The target is an EthD domain-containing protein from the fungus Periconia, and the sequence used here may be just one domain of it. The site combines a helical stretch, rich in charged side chains and methionines, with hydrophobic residues on neighbouring strands.

Target sequence: MSSSPTTPGLIITLLVKRKPNLTFNETYLHETHIPLVEKHWGPHGLINRTAARVLDETSEYAYSITMTWDSEEAWMKAAQDEEGMRSVREDVGGVTDGEVILIIGKVL

The binder is a nanobody, which starts as: QVQLQESGGGLVQAGGSLRLSCAASGSTRNLLLMGWYRQAPGKQREFVAISSFTKTEYAGSVKGRFTISRDNAKNTVYLQMNSLEPEDTAVYYCNVLALFELYWGQGTQVTVSA

Structure prediction before any mutation:
Amino acid sequence: MSSSPTTPGLIITLLVKRKPNLTFNETYLHETHIPLVEKHWGPHGLINRTAARVLDETSEYAYSITMTWDSEEAWMKAAQDEEGMRSVREDVGGVTDGEVILIIGKVL
Amino acid sequence: QVQLQESGGGLVQAGGSLRLSCAASGSTRNLLLMGWYRQAPGKQREFVAISSFTKTEYAGSVKGRFTISRDNAKNTVYLQMNSLEPEDTAVYYCNVLALFELYWGQGTQVTVSA
Repeated sequence: MSSSPTTPGLIITLLVKRKPNLTFNETYLHETHIPLVEKHWGPHGLINRTAARVLDETSEYAYSITMTWDSEEAWMKAAQDEEGMRSVREDVGGVTDGEVILIIGKVL
Repeated sequence: QVQLQESGGGLVQAGGSLRLSCAASGSTRNLLLMGWYRQAPGKQREFVAISSFTKTEYAGSVKGRFTISRDNAKNTVYLQMNSLEPEDTAVYYCNVLALFELYWGQGTQVTVSA
């Protein structure tokens, strides 16, 4: 049984790997990329996104973006929105040139 | 960089069964969703079934007759199709979400004769 619409049931964490001369445009993230993500996935149960700069400079990851979703089912419907998936994917280059790792987990 | 290969299609009489397979190869880390769509002649491609890690969803027209399953060790998704009807005749396409990219197979033909 998925959780209620106001209670998160799924967390997706994106990690951006460190590299020499990594580009990460925080202004673009907040002013352009996040609104695009909200446009496409907000209707499908994306609840919240939080971006953070990783404080441990020895970590292989430089940034994390955590997205909370109503449920696994809600996220599955968003993923089937082919135009939304493509639009967000193609816009990532405006935020970063780093390699992105995805972790997906059920809320405990 | 994910390649998909469907198999298992063919000709079957109404009431019969078929099992479709779709094997993913290449960069198969983070296969988040694996599923099936179909397209009959002259119609738009339509959703059939999809599987995440713990959840499955089916189109209403196939629920109870079709079962999707995954073998994550083999990066393979299956569609068990029972009680087939002539209306199930279509090209069936495997669909996979890896990270944020959607990949499609070439399709396998299923023909259900009356």

Numbering runs sequentially along each chain and follows no antibody scheme. Every structure and outcome here is a computed prediction, with no binding measured. Each mutant is built on, and compared with, the best design so far, called the reference.

Q: Ser52, in the binder's CDR2, hydrogen-bonds to target Glu72 and lies against that residue and Met76. What does p.Ser52Asp do?

A: The predicted effect is strongly negative. The nanobody can no longer be placed on the target with confidence, so there are no new contacts to inspect. Aspartate is larger than serine and would bring a negative charge next to Glu72, making crowding and repulsion both plausible causes.

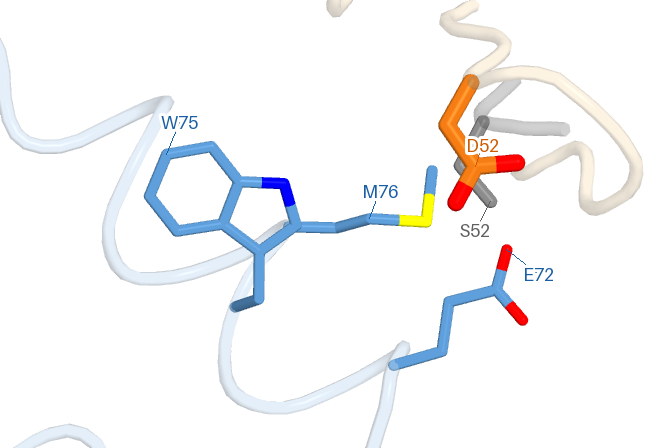
The site of p.Ser52Asp, with the old side chain gray, the new one orange, and target Glu72, Trp75 and Met76 blue. In every panel, a dashed line is a polar contact in that particular model; the description keeps to bonds found in a majority of the models.

Q: In CDR1, binder Leu32 rests on target Trp75 and Leu102. How does p.Leu32Gly fare?

A: It ranks lower. Glycine only grazes target Ile104, and binder Phe100 loses its contact with target Arg89. New packing elsewhere, including binder Asn30 against target Leu102, apparently cannot replace a side chain that spans helix and strand.

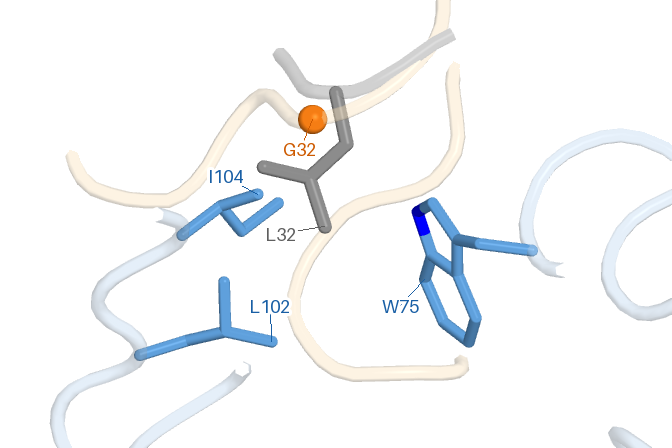
Mutation p.Leu32Gly beside target Trp75, Leu102 and Ile104.

Q: Binder Leu99, in CDR3, also touches target Leu102. What follows from p.Leu99Val?

A: The predicted effect is negative. Valine still reaches target Leu102, but over in CDR2, Phe53 and Thr54 lose their backbone hydrogen bonds to target Glu72. The shorter side chain may keep its contact by shifting how the whole binder sits.

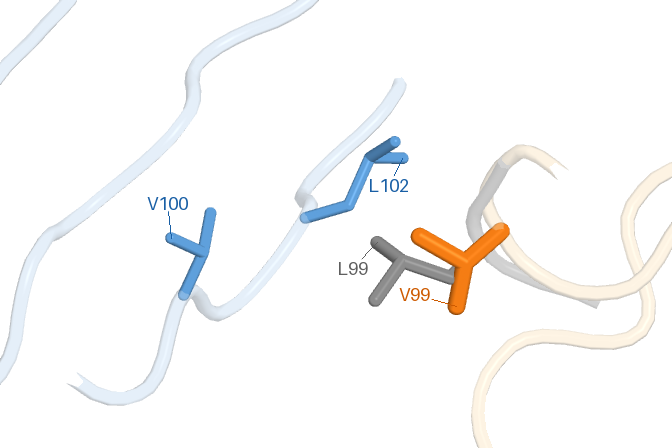
Mutation p.Leu99Val with target Val100 and Leu102.

Q: Thr54 of CDR2 hydrogen-bonds to target Glu72 through its backbone and its hydroxyl. Where does p.Thr54Arg rank?

A: Lower than the reference. Those bonds disappear, and the arginine ends up near target Lys106, another positive charge. Binder Trp104 gains a hydrogen bond to target Glu82, but the lost bonding and likely repulsion seem to outweigh it. An acid nearby does not guarantee that arginine will pair with it.

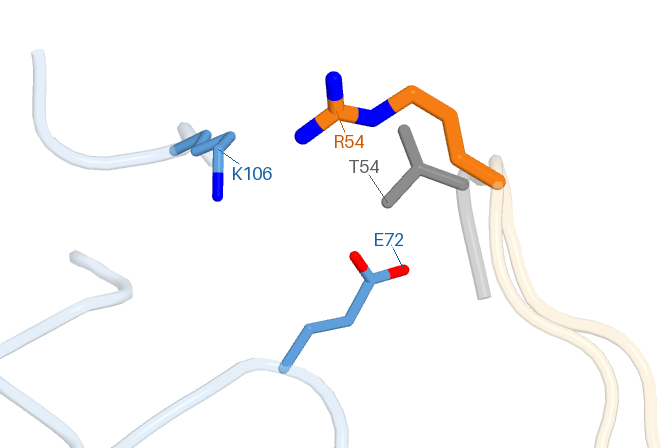
Mutation p.Thr54Arg with target Glu72 and Lys106.

Q: Leu97 in CDR3 leans on target Met85. What happens with p.Leu97Ala?

A: This mutant ranks lower. Alanine keeps no consistent contact with the target. Binder Arg45 picks up a salt bridge to target Glu82, and binder Phe100 reaches target Val88 and Val92, yet leucine's hydrophobic fit against methionine appears to be worth more.

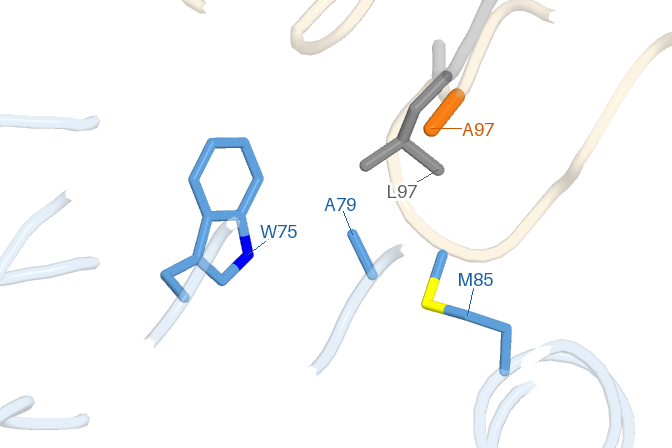
Mutation p.Leu97Ala near target Trp75, Ala79 and Met85.

Q: In CDR2, Ile50 touches target Gln80, while Ser52 meets target Glu72 and Met76. What should we expect of p.Ile50Ser + p.Ser52Val?

A: The pair ranks far lower, and no reliable arrangement of the complex emerges. Branched valine may be too bulky for position 52, and serine may give up useful packing at position 50. Since they change together, we cannot apportion the loss.

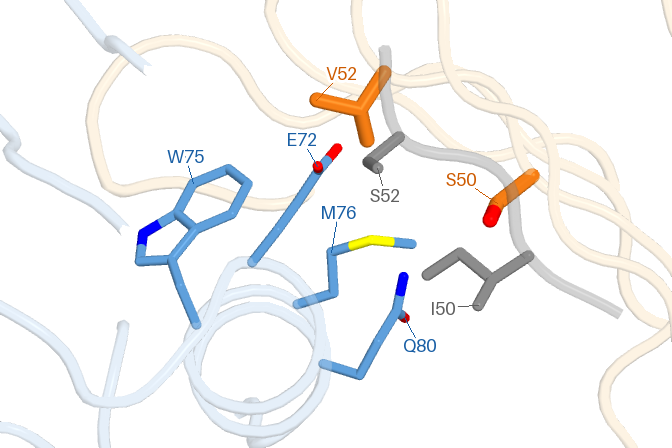
Mutations p.Ile50Ser + p.Ser52Val with target Glu72, Trp75, Met76 and Gln80.

Q: Return to binder Leu32, lying on target Trp75 and Leu102. What about p.Leu32Thr?

A: The predicted effect is about neutral, and the reference keeps leucine. Threonine touches the same partners, while binder Arg29 and Asn30 reach target Ile101, and Asn30 hydrogen-bonds to the backbone of target Val100. Set beside the glycine mutant, this suggests that position 32 needs a side chain to pack, though a smaller, partly polar one will do.

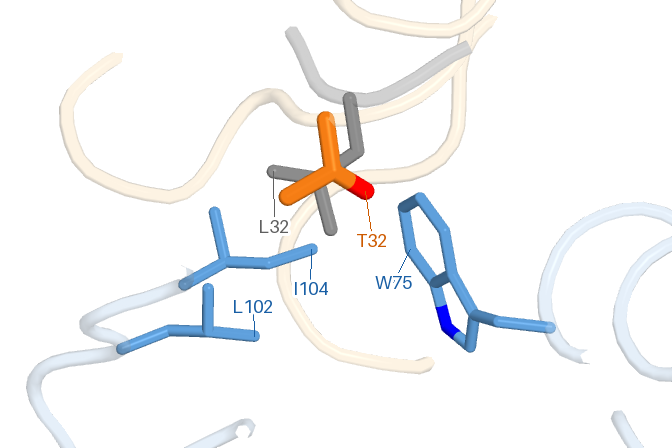
Mutation p.Leu32Thr beside target Trp75, Leu102 and Ile104.

Q: Glu101 in CDR3 lies along target Arg89. How does p.Glu101Tyr compare?

A: It ranks about level and is not carried forward. Tyrosine also lies against Arg89, while binder Leu102 loses touch with target Glu82. Aromatic rings can pair well with arginine, which may be why the acid is replaceable.

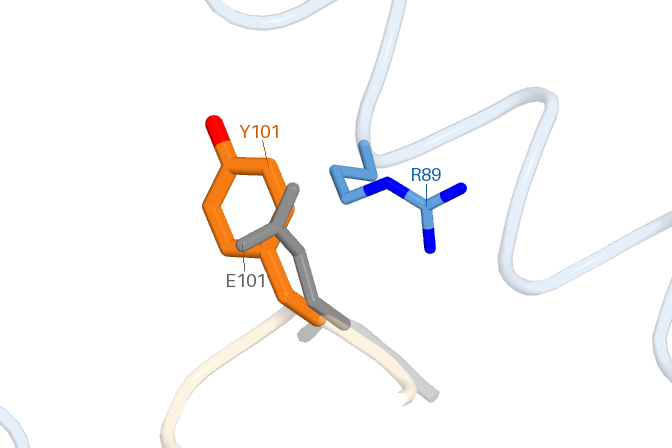
Mutation p.Glu101Tyr with target Arg89.

Q: Phe53 of CDR2 sets its ring on target Ile104 and makes a backbone hydrogen bond to target Glu72. What comes of p.Phe53Arg?

A: A negative predicted effect. Arginine finds no lasting partner, and the surrounding loop suffers too: Thr54 loses its backbone bond to target Glu72, and binder Glu57 leaves target Met76. The ring probably helps seat CDR2 in a way that a flexible, charged chain cannot.

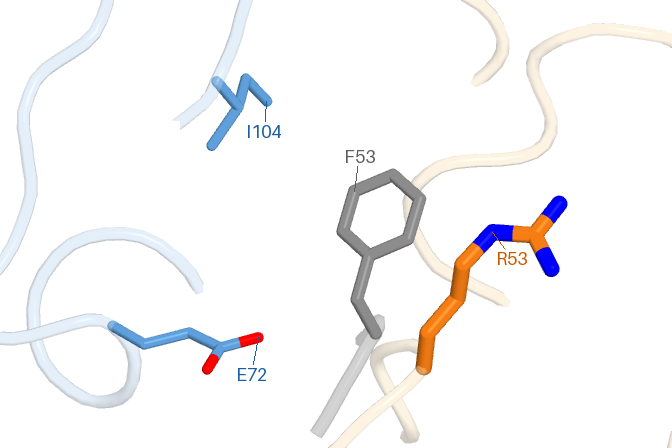
Mutation p.Phe53Arg with target Glu72 and Ile104.

Q: Binder Ser52 still hydrogen-bonds to target Glu72 and sits against it and Met76. Where does p.Ser52Gly land?

A: It ranks higher and becomes the reference. Glycine merely brushes Glu72 and Met76, and the serine's hydrogen bond is gone, so contacts alone do not explain the gain. Given the aspartate and valine mutants, a reasonable inference is that space is tight here. Glycine may let the loop settle more comfortably against the helix.

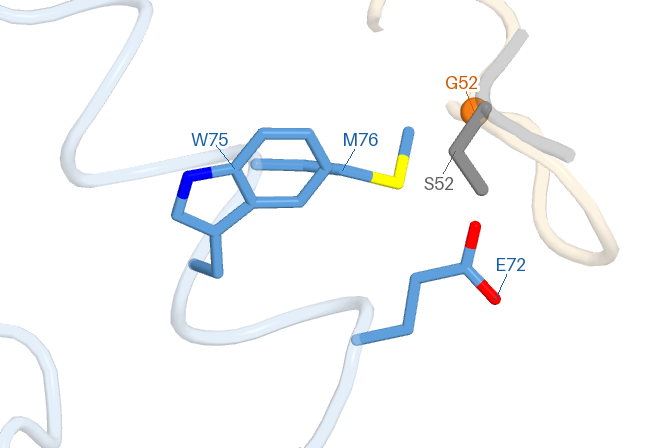
Mutation p.Ser52Gly with target Glu72, Trp75 and Met76.

Q: In this new reference, Glu57 of CDR2 touches target Met76 and forms a salt bridge with target Lys77. What does p.Glu57Leu do?

A: The predicted effect is positive, and Leu57 joins Gly52 in the reference. Leucine lies across target Glu73, Met76 and Lys77. Glutamate and lysine have hydrocarbon stems beneath their charged tips, and with methionine these can form a greasy surface. Covering it is probably worth more than an exposed salt bridge, and removing an acid near Glu73 may also help.

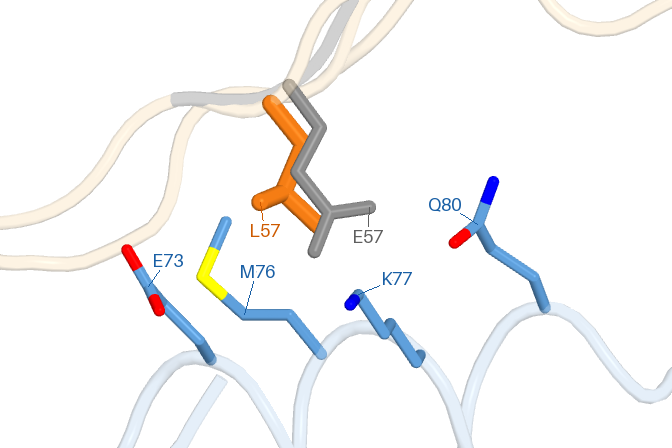
Mutation p.Glu57Leu with target Glu73, Met76, Lys77 and Gln80.

Q: Binder Glu101 now forms a salt bridge with target Arg89 as well as resting against it. How does p.Glu101Trp fare?

A: The ranking is essentially unchanged, so glutamate stays. Tryptophan keeps the packing on Arg89 without the salt bridge, and binder Phe100 gains a backbone hydrogen bond to that arginine. The exchange looks roughly even, as it does with tyrosine.

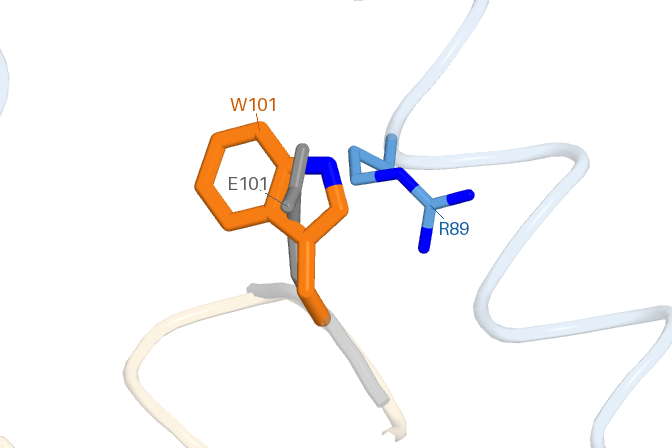
Mutation p.Glu101Trp with target Arg89.

Q: Binder Thr54 hydrogen-bonds to target Glu72, and the binder's own Leu102, in CDR3, touches target Glu82 and Met85. What follows from p.Thr54His + p.Leu102Ile?

A: Together they rank lower. His54 keeps the backbone bond to Glu72 but lacks the side-chain bond, and Ile102 retains only Met85. Binder Lys55 also slips off target Glu73. Losing the threonine hydroxyl would fit the arginine result at position 54, although either mutation could be responsible.

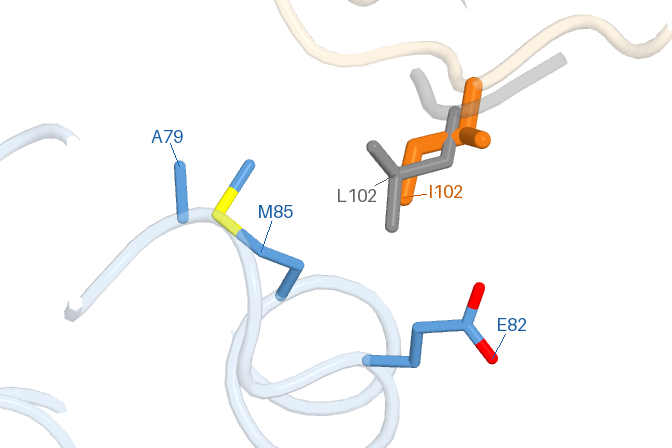
Mutation p.Leu102Ile with target Ala79, Glu82 and Met85.

Q: With binder Glu101 paired to target Arg89, and binder Leu102 on target Glu82 and Met85, what should we expect of p.Glu101Asp + p.Leu102Phe?

A: There is little predicted effect either way, and neither mutation is kept. Aspartate preserves the salt bridge, and phenylalanine covers the same residues as leucine. Binder Phe53 and Trp104 lose packing on target Trp75 and Glu82 respectively, but the mutated positions seem to do much the same jobs as before.

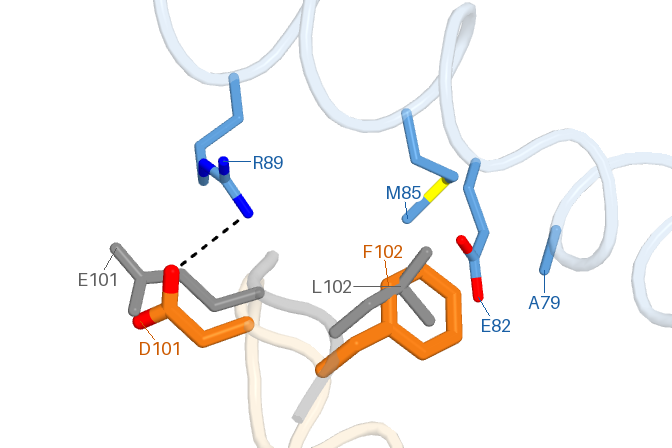
Mutations p.Glu101Asp + p.Leu102Phe with target Ala79, Glu82, Met85 and Arg89.

Q: Leu31 in CDR1 has no persistent contact with the target. Where does p.Leu31Ile rank?

A: About even with the reference, which stands. Isoleucine likewise stays clear of the target, and binder Trp104 loses a hydrogen bond to target Glu82 at no evident cost. A swap between similar side chains away from the interface presumably changes little.

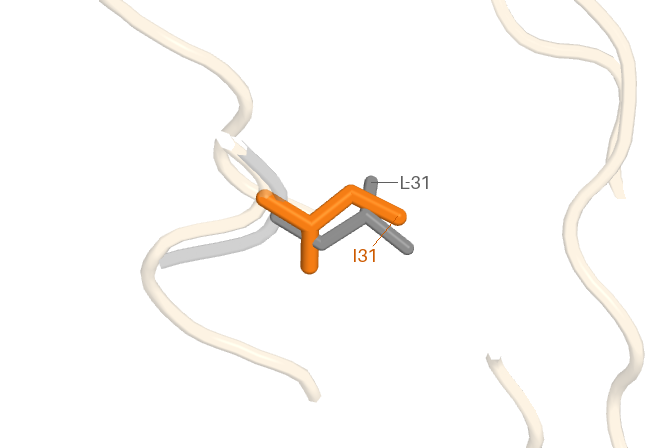
Mutation p.Leu31Ile, with no target residue close enough to be drawn.

Q: Binder Gly52 only skims target Glu72 and Met76. What happens with p.Gly52Tyr?

A: The mutant ranks far lower, and its position on the target becomes too uncertain to read contacts from. Tyrosine carries no charge, so repulsion cannot account for every loss at position 52. Lack of room is the simplest explanation that covers aspartate, valine, tyrosine and glycine alike.

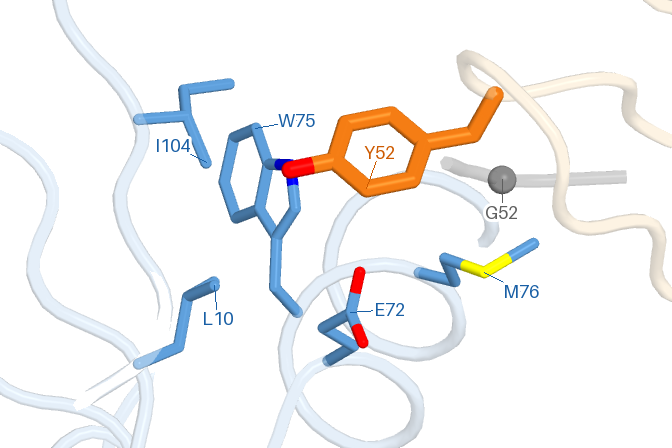
Mutation p.Gly52Tyr with target Leu10, Glu72, Trp75, Met76 and Ile104.

Q: Binder Glu101 has its salt bridge to target Arg89, and binder Leu102 rests on target Glu82 and Met85. How does p.Glu101Phe + p.Leu102His compare?

A: The predicted effect is positive, and both mutations enter the reference. Phe101 lies against Arg89, which also gains a backbone hydrogen bond from binder Phe100. His102 hydrogen-bonds to the backbone of target Ala79 and nestles against Gln80, Glu82 and Met85. Histidine can pack and hydrogen-bond at once, a tempting explanation since other aromatics at position 101 are neutral. Neither mutation is tested alone, however, so the credit belongs to the pair.

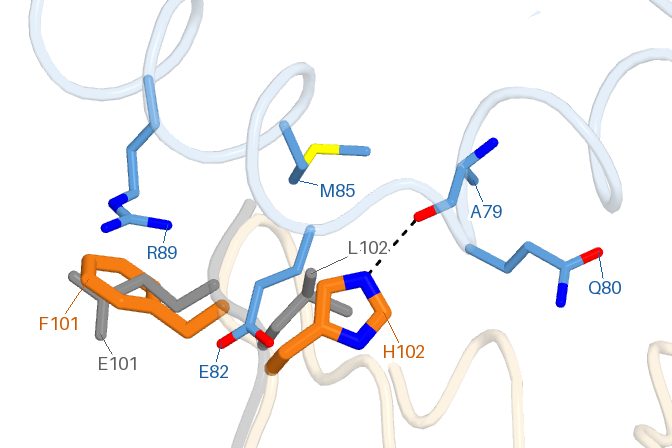
Mutations p.Glu101Phe + p.Leu102His with target Ala79, Gln80, Glu82, Met85 and Arg89.

The best design overall carries p.Ser52Gly + p.Glu57Leu + p.Glu101Phe + p.Leu102His. It ranks far higher than the starting nanobody, and its interface is predicted with confidence.

Final sequence: QVQLQESGGGLVQAGGSLRLSCAASGSTRNLLLMGWYRQAPGKQREFVAISGFTKTLYAGSVKGRFTISRDNAKNTVYLQMNSLEPEDTAVYYCNVLALFFHYWGQGTQVTVSA

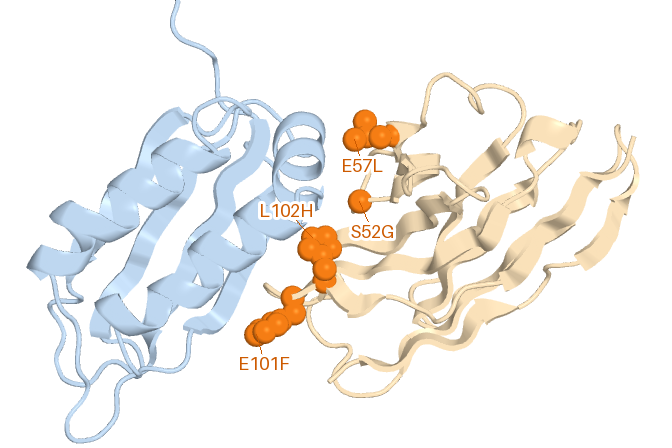
The whole final complex, with the target pale blue, the binder pale orange, and side chains that differ from the start as orange spheres.

What, then, does this target want from a binder? In CDR2, the predictions favor a close fit to the helix around target Glu72 and Met76. That means glycine at position 52, the ring of Phe53 on target Trp75 and Ile104, the hydroxyl of Thr54 bonded to target Glu72, and leucine at position 57 covering target Met76 and its charged neighbours.

In CDR1 and CDR3, they favor side chains long enough to reach the hydrophobic surface: leucine or threonine at position 32, Leu97 on target Met85, and Leu99 on target Leu102. Binder Phe100, never varied, packs between target Arg89 and the strands. Position 101 accepts an acid or an aromatic ring against Arg89, and the highest-ranked combination pairs phenylalanine there with histidine at 102.

The predictions weigh against added bulk at binder position 52, arginine at 53 or 54, and trimming to glycine at 32, alanine at 97 or valine at 99. Although the site is rich in charges, they favor snug packing and well-placed hydrogen bonds over added charge.